Designing a minibinder against a Pandoravirus cupin

The target is a cupin from Pandoravirus.

Target sequence: MATPKGTDTPGTPHTATDYTDADDEQEEVDSIIARLGMTQHAEGGYYATVNRVAPEAGSDRAPYSVIYFLLDRKQRSHWHRLDAAEVWFWHKGSPLEMSVSDTGERVDSTHVLGSDLTANQKLQVVVPRGAWQTARPVDGWTLVSCMMVPQFAWSGFTLAPPDWVPGVPI

Starting binder sequence: METYEEILRRKIRELKQDPEFKDFGKGFEKNFGILISKLSDKKLKQAIDVIDAGGSPEEMAAQLINLFYS

Computed backbone of the complex, before any changes:
């Protein structure tokens, strides 16, 4: 596995037995998965439920749901839309690039979630009900929370075909 | 006598009748109803096997989406 040498001065000799930046990154991801008790998410990445609220009388859906969500460098949240609003809260790791398409006809906005407020990164982003959304880490892994109002339902989830981008007929 | 496509569609209808899987079954039909007619017999059989193996709606969804999007 070819691994770029990052900002660290290479202090290790030549040998194939030396660990790489990719190995360290995977150890961080595995540690987060283990510490937070995460499992694979259907849209990509890993998740763990933060809060679980029961549906109120007369409703099939809880008023909200919240998860931790982790994407590693090779994963993305594929283009999808939901019948609920979703708030993404950035916690740690790489900046996360998100794109939103109100109707699927074009990319209407792009956001970078992260901690560098001087670079106009955002700590949270709201995706409106019915808008298409996608997310990927810029460089490395990203840990966020995702809150949906109301709770996620499979019947309200629409996943775009694998190669789809806004502007292309489905 | 059923094709793999017909078997998969029947199993999805059955999921929609099961209270635990009703929401997932509706979501699956909505998202993949058209795609199913374009899948190879190999992928159709693998999808049937995922459903037959059981598991939670979340586990089933993860395996099926990975199968179709990998």
């Amino acid at each position: 596995m070819a691994t770029p040498k990052g900002t660290d001065t290479p202090g290790t000799p030549h040998t194939a037995t030396d660990y790489t930046d990719a190995d360290d990154e995977q150890e961080e991801v595995d540690s987060i998965i283990a510490r937070l008790g995460m499992t694979q998410h259907a849209e990509g990445g890993y998740y763990a439920t933060v809060n679980r609220v029961a549906p109120e009388a007369g409703s099939d859906r809880a008023p909200y749901s919240v998860i931790y969500f982790l994407l590693d460098r090779k994963q993305r949240s594929h283009w999808h839309r939901l019948d609920a609003a979703e708030v993404w809260f950035w916690h740690k790791g790489s900046p996360l690039e998100m794109s939103v398409s109100d109707t699927g006809e074009r990319v209407d906005s792009t956001h970078v979630l992260g901690s560098d407020l001087t670079a106009n990164q955002k700590l949270q982003v709201v995706v409106p009900r019915g808008a298409w959304q996608t997310a990927r880490p810029v460089d490395g892994w990203t840990l966020v929370s995702c809150m949906m109002v109301p709770q996620f339902a499979w019947s309200g989830f629409t996943l775009a075909p694998p190669d789809w981008v806004p502007g292309v007929p489905i | 006598m059923e094709t793999y496509e017909e078997i998969l569609r029947r199993k999805i209808r059955e999921l929609k009748q099961d209270p635990e899987f009703k929401d997932f079954g509706k979501g699956f039909e909505k998202n993949f109803g058209i795609l199913i007619s374009k899948l190879s017999d190999k992928k159709l059989k693998q999808a049937i096997d995922v459903i037959d193996a059981g598991g939670s709606p979340e586990e089933m969804a993860a395996q099926l989406i990975n199968l179709f999007y990998s």

Every structure here is a computed model of the complex, and every binding outcome is a prediction rather than a measurement.

1. The starting design is the reference until a candidate surpasses it. The first substitution is A61M, in binder helix 4, where alanine rests against target W154. The predicted verdict is an improved binder. Methionine keeps that contact and also reaches target A42, so the longer nonpolar side chain probably fills space that alanine leaves open. A61M is carried forward into the new reference.

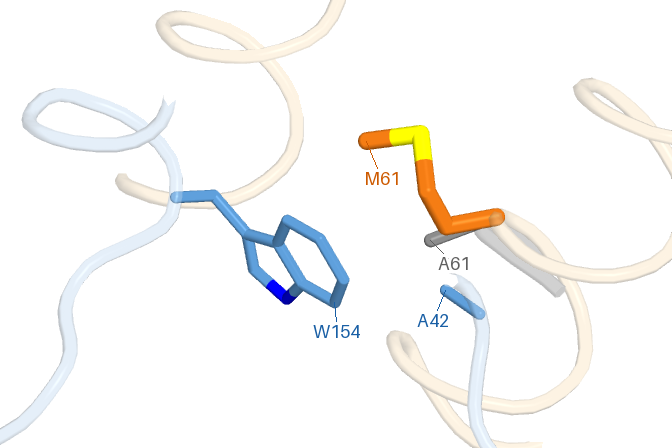
A61M beside target A42 and W154, with the old side chain in gray, the new one in orange and target residues in blue. In every panel, a dashed line is a polar contact in that particular model; a bond that most other predictions lack is treated as absent in the text.

2. This candidate combines D23V, I65V and Y69W. Binder D23 lies against target A153 and W154 and hydrogen-bonds to W154 and S155. Binder I65 meets target A42 and L159, while Y69 covers target L159 through P162. Relative to the reference, the modeled association is greatly weakened. No reliable binding position emerges, so new contacts cannot be read. Losing the aspartate's hydrogen bonds is a plausible cause, but any of the substitutions could contribute.

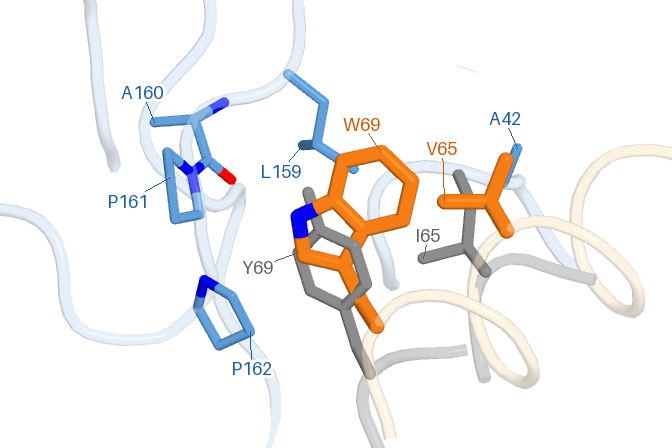
Y69W and I65V laid onto the reference's pose, with target A42 and L159 through P162.

3. Next come F24V in helix 2 and N66L in helix 4. The phenylalanine only grazes target W154, and the asparagine has no lasting target contact. This candidate may well bind about as tightly as the reference, by prediction, and is not kept. Valine also grazes the tryptophan, and leucine finds no partner. Binder I65 trades target L159 for W154 and binder Y69 gains target H78, apparently to little net effect.

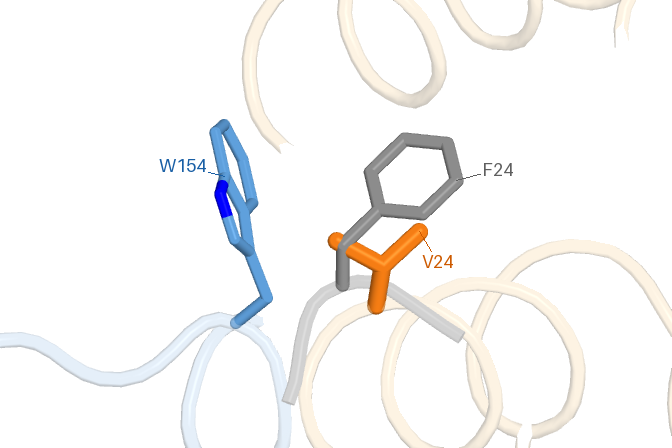
F24V beside target W154.

4. G27Y and K30Q both fall in helix 2. The glycine lightly touches target W154 and S155, and the lysine hydrogen-bonds to target T158 and the S155 backbone. Predicted affinity goes down sharply. Tyrosine meets target W154 and F157 and bonds to the L159 backbone, but glutamine holds no contact, the binder shifts, and its D23 loses its hold on target A153 and W154. A bulky ring in place of glycine probably pushes the helix out of position.

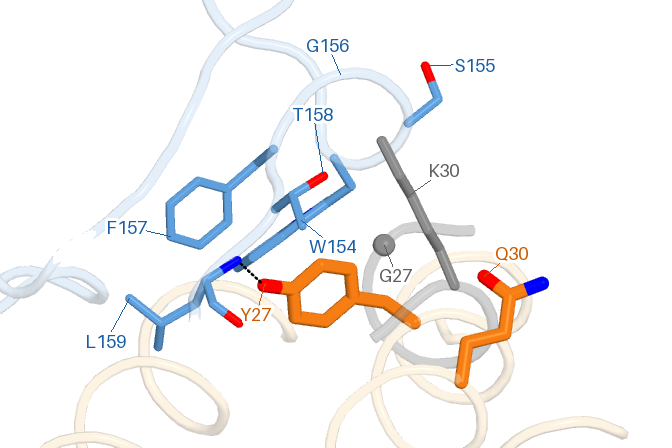
G27Y and K30Q with target W154 through L159.

5. This candidate carries F24M and A62H. Binder F24 skims target W154, and A62, in helix 4, sits against target A42. Predicted binding is improved. Methionine still only skims the tryptophan, whereas histidine lies along target Q40, H41 and A42 and hydrogen-bonds to the backbone of Q40 and A42. Its polar ring seems the likelier source of the gain, although the pair is not separated. Both substitutions join the reference.

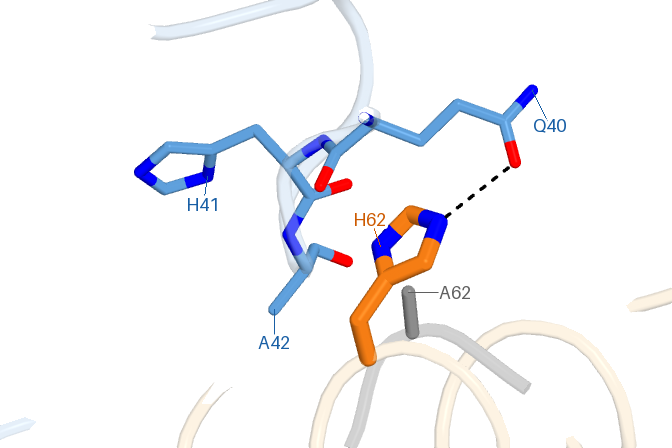
A62H with target Q40, H41 and A42.

6. E58V and N66M alter helix 4, where the glutamate brushes target Y47 and W154 and the asparagine brushes target Q40. The computed verdict is a roughly equivalent binder, and the reference stands. Valine now settles against target Y47 and methionine against target Q40. These closer contacts may be too peripheral to matter much.

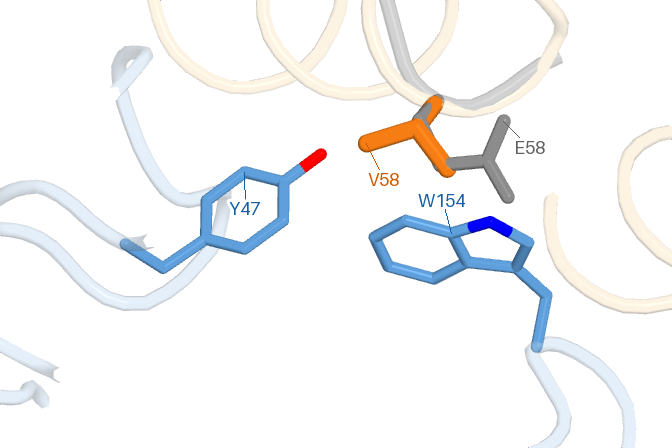
E58V with target Y47 and W154.

7. V50I lengthens a side chain in binder helix 3 that has no regular contact with the target. Relative to the reference, the predicted association is essentially unaltered, and the substitution is dropped. Isoleucine does not engage the target either, and so conservative a change away from the interface is probably easy to accommodate.

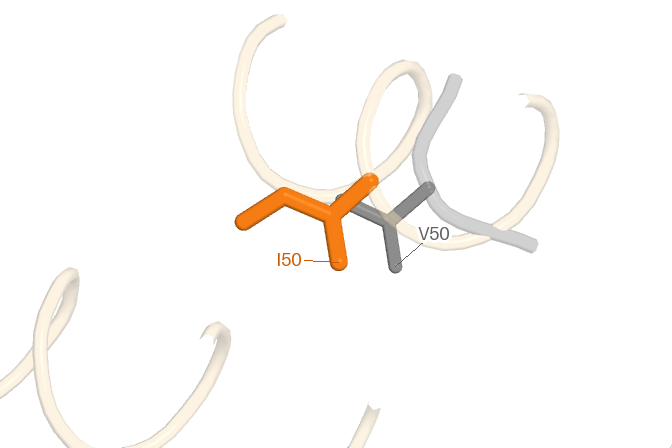
V50I, with no target residue near enough to be drawn.

8. P57L replaces a proline in helix 4 that only just reaches target W154. Taken alone, this substitution is expected to make binding far weaker than the reference's. Leucine makes no lasting target contact, and binder E58 comes to rest against target Y47. The contacts do not explain the loss; the proline may help shape the start of the helix.

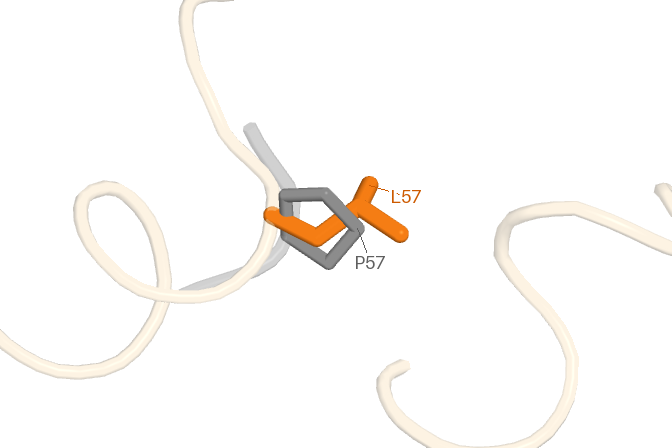
P57L, with no target residue close enough to show.

9. D23L and K26A come together in helix 2. The aspartate lies against target A153 and W154 and hydrogen-bonds to the W154 and S155 backbone and the S155 side chain. The lysine leans on that same serine. Predicted affinity falls steeply. Both new residues make only glancing contact. Leucine is close to aspartate in size, but its side chain cannot accept hydrogen bonds, which suggests that this target loop needs a polar partner.

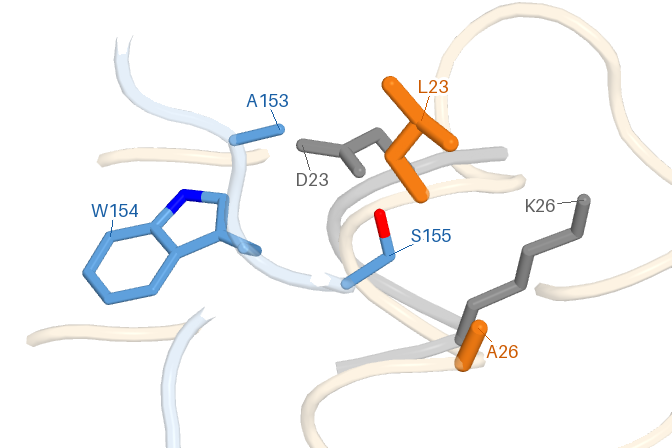
D23L and K26A with target A153, W154 and S155.

10. This candidate pairs M24F with Y69S. Binder M24 grazes target W154, while Y69, in helix 4, spreads over target L159 through P162 and bonds to the A160 backbone. Modeled binding is severely impaired. Phenylalanine grazes the tryptophan much as methionine does, but serine retains only a faint touch on target L159, and binder K30 loses its bond to the target F157 backbone. Uncovering the nonpolar leucine and proline patch probably accounts for much of the loss.

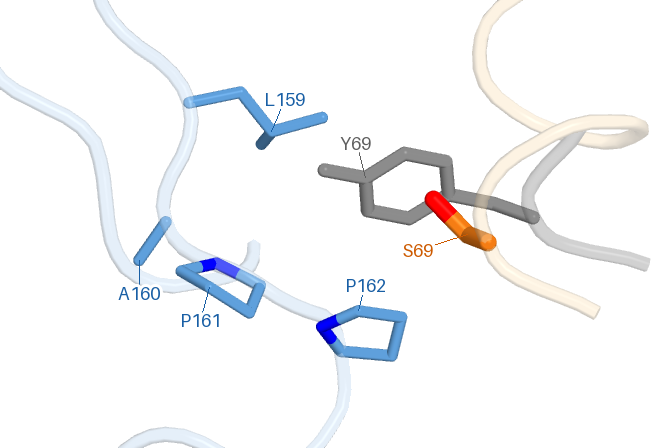
Y69S with target L159, A160, P161 and P162.

11. M24R and G27Q change helix 2 residues that lightly touch target W154, the glycine also brushing target S155. The predicted verdict is a badly impaired binder. The model finds no dependable placement on the target. As with tyrosine in candidate 4, a larger side chain at binder position 27 may not fit, though the new charge at 24 could also be responsible.

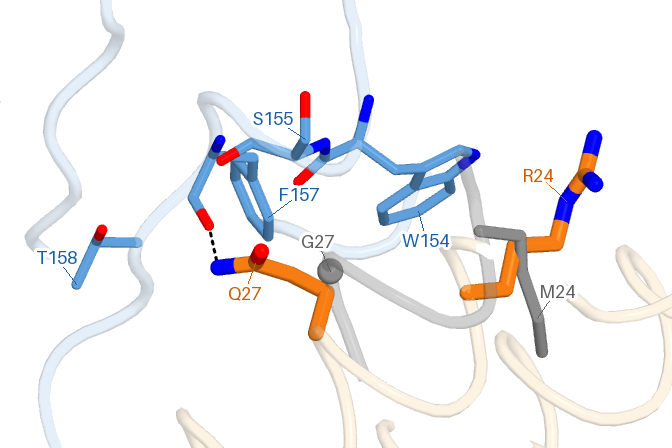
G27Q and M24R with target W154, S155, F157 and T158.

12. The substitutions here are G25A, N66R and Y69M. Binder G25 has no persistent target contact, N66 skims target Q40, and Y69 covers target L159 through P162. Relative to the reference, the predicted association is strengthened. Alanine stays clear of the target, arginine grazes target A42 and E43, and methionine rests on target L159 and P162 without tyrosine's hydrogen bond. The contacts alone do not explain the gain. Alanine may steady helix 2, arginine may complement the acidic target E43, and methionine may fit the nonpolar patch well. All three enter the reference.

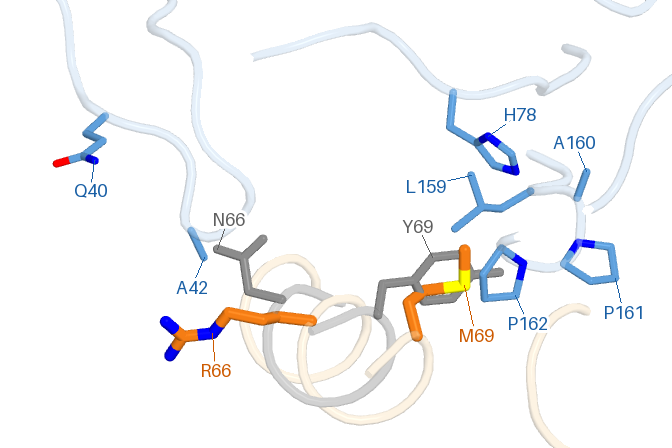
Y69M and N66R with target Q40, A42, H78 and L159 through P162.

13. This candidate combines N31F, E58L and R66Y. Binder N31, in helix 2, hydrogen-bonds to the backbone of target F157 and L159. E58 brushes target Y47 and W154, and R66 brushes target A42 and E43. Taken as a whole, the candidate is predicted to bind far less tightly than the reference. It adopts no trustworthy pose. Phenylalanine cannot reproduce asparagine's bonds to the target strand, a likely cause that this combination cannot establish.

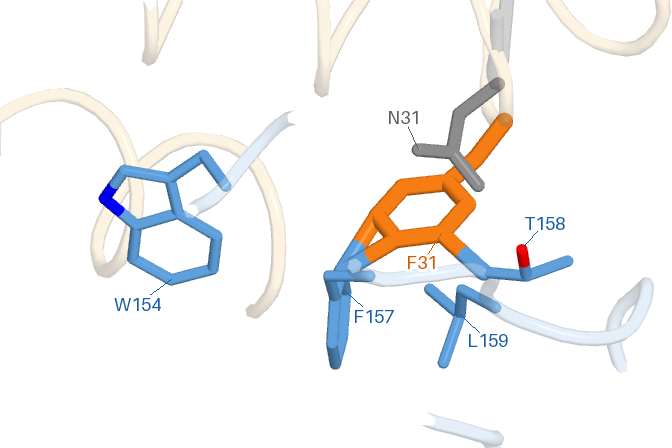
N31F with target W154, F157, T158 and L159.

14. M24F is now paired with Q63F. In the current reference, M24 sits snugly against target W154, while Q63, in helix 4, has no stable target partner. Predicted affinity goes down. F24 only skims the tryptophan, F63 just reaches target A42, and binder K30 loses its bond to the target F157 backbone, as in candidate 10. Flexible methionine may seat helix 2 better than a rigid ring does, though Q63F could share the blame.

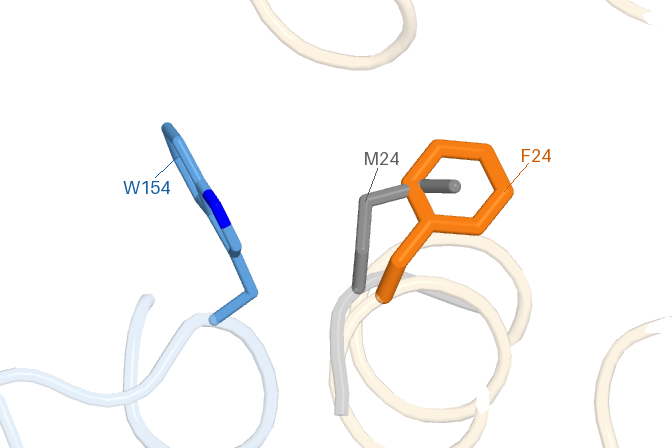
M24F beside target W154.

15. M24L and M69N replace binder methionines, the first lying against target W154 and the second against target L159 and P162. Computed binding is impaired. Leucine has only a light touch on the tryptophan, and asparagine keeps target P162 but gives up L159. Both changes thin the nonpolar contact, so either could underlie the decline.

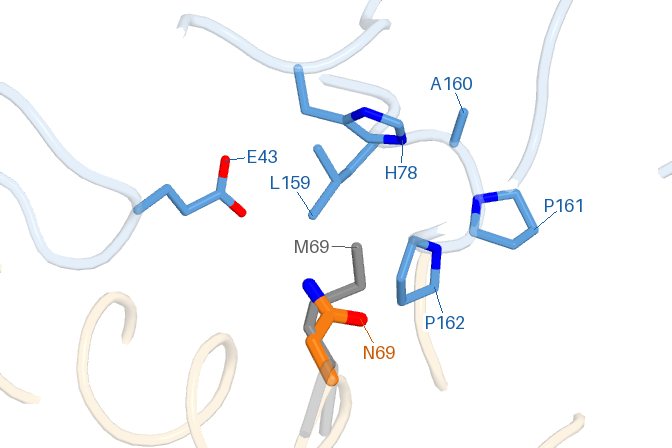
M69N with target E43, H78 and L159 through P162.

16. H62N and I65Y both lie in helix 4. The histidine now rests on target H41, A42 and W154, and the isoleucine on target W154. The predicted verdict is an impaired binder. Asparagine touches target H41 and bonds to the Q40 and A42 backbone, while tyrosine meets target A42 and L159 and also bonds to the A42 backbone. Neither stays against the tryptophan, and the added hydrogen bonds apparently do not make up for that.

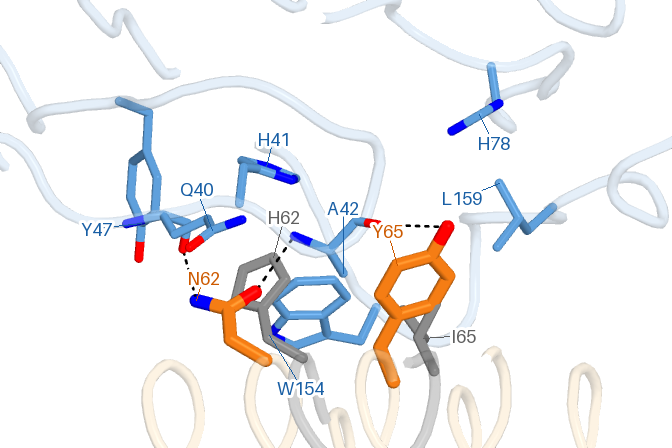
H62N and I65Y with target Q40, H41, A42, Y47, H78, W154 and L159.

17. D23W changes only the binder aspartate that hydrogen-bonds to target W154 and S155 and lies against A153. Relative to the reference, the modeled association is drastically weakened. No credible bound arrangement remains. Tryptophan lacks the carboxylate and adds considerable bulk. Since the candidates with valine or leucine here also fare very poorly, the missing hydrogen bonds are the likely common cause.

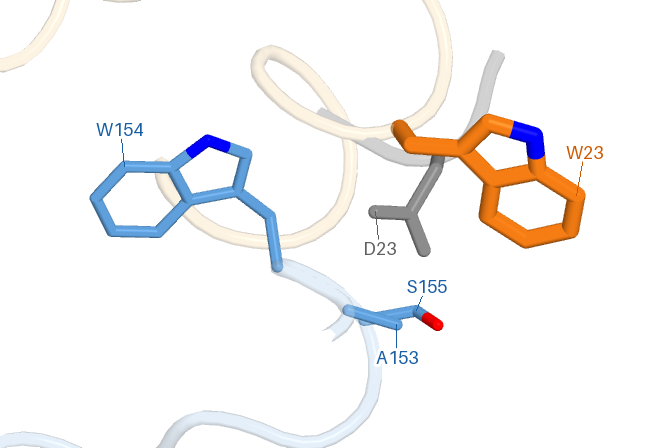
D23W with target A153, W154 and S155.

18. M61A restores the original alanine where binder methionine presses against target W154. Taken alone, this substitution is expected to give looser binding than the reference. Alanine still contacts the tryptophan, and binder E58 and H62 gain hydrogen bonds to target Y47, so the contacts do not readily account for the drop. Together with candidate 1, the result suggests that methionine's greater nonpolar volume matters.

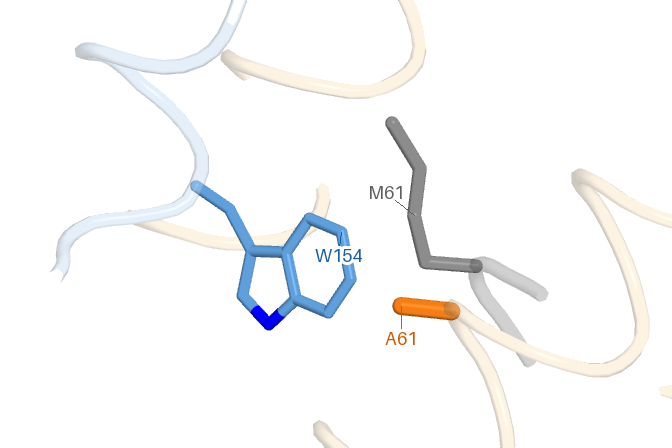
M61A beside target W154.

19. N31A removes the binder amide that hydrogen-bonds to the backbone of target F157 and L159. Predicted affinity goes down by a wide margin. Alanine makes no sustained target contact. This lone substitution isolates the asparagine's importance, which probably comes from an amide that can both donate to and accept from the exposed edge of a strand.

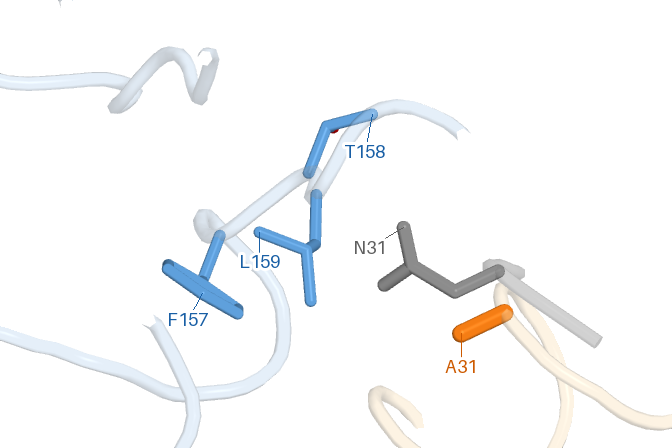
N31A with target F157, T158 and L159.

The best design overall is candidate 12, which carries F24M, G25A, A61M, A62H, N66R and Y69M. It is predicted to bind far better than the starting design, and its interface is modeled with confidence.

Final binder sequence: METYEEILRRKIRELKQDPEFKDMAKGFEKNFGILISKLSDKKLKQAIDVIDAGGSPEEMMHQLIRLFMS

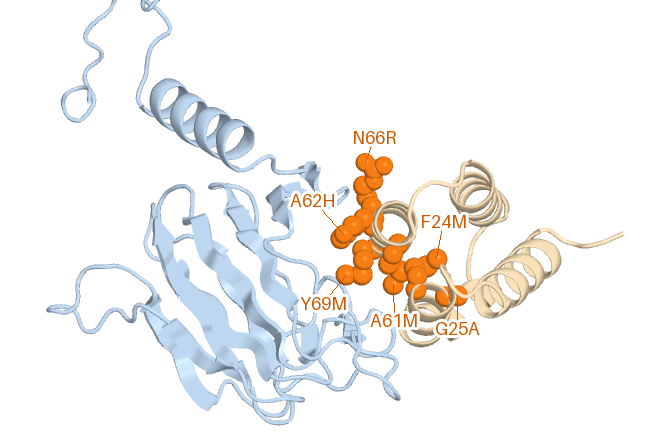
The whole final complex, with the target in pale blue, the binder in pale orange and side chains that differ from the start as orange spheres.

Against this target, the predictions favor polar anchors on binder helix 2 that engage the target backbone from W154 to L159. Aspartate at 23 holds the loop at target W154 and S155, and asparagine at 31 holds the strand at target F157 and L159. Single substitutions support both. Binder K30 adds hydrogen bonds to target S155, F157 and T158, although its contribution is never tested alone.

The predictions also favor enclosing target W154 with binder M24, M61, H62 and I65. The evidence is cleanest for methionine over alanine at 61, since the other positions change only in combination. At binder position 69, a sizable hydrophobic side chain such as methionine or tyrosine appears to suit target L159 and P162 better than a small polar one.

The changes to avoid, by these predictions, are nonpolar replacements for binder D23 or N31, leucine in place of P57, and probably large side chains in place of G27. New contacts with target Y47 or Q40 do not by themselves ensure better predicted binding, and extra hydrogen bonds seem a poor trade for the packing around target W154.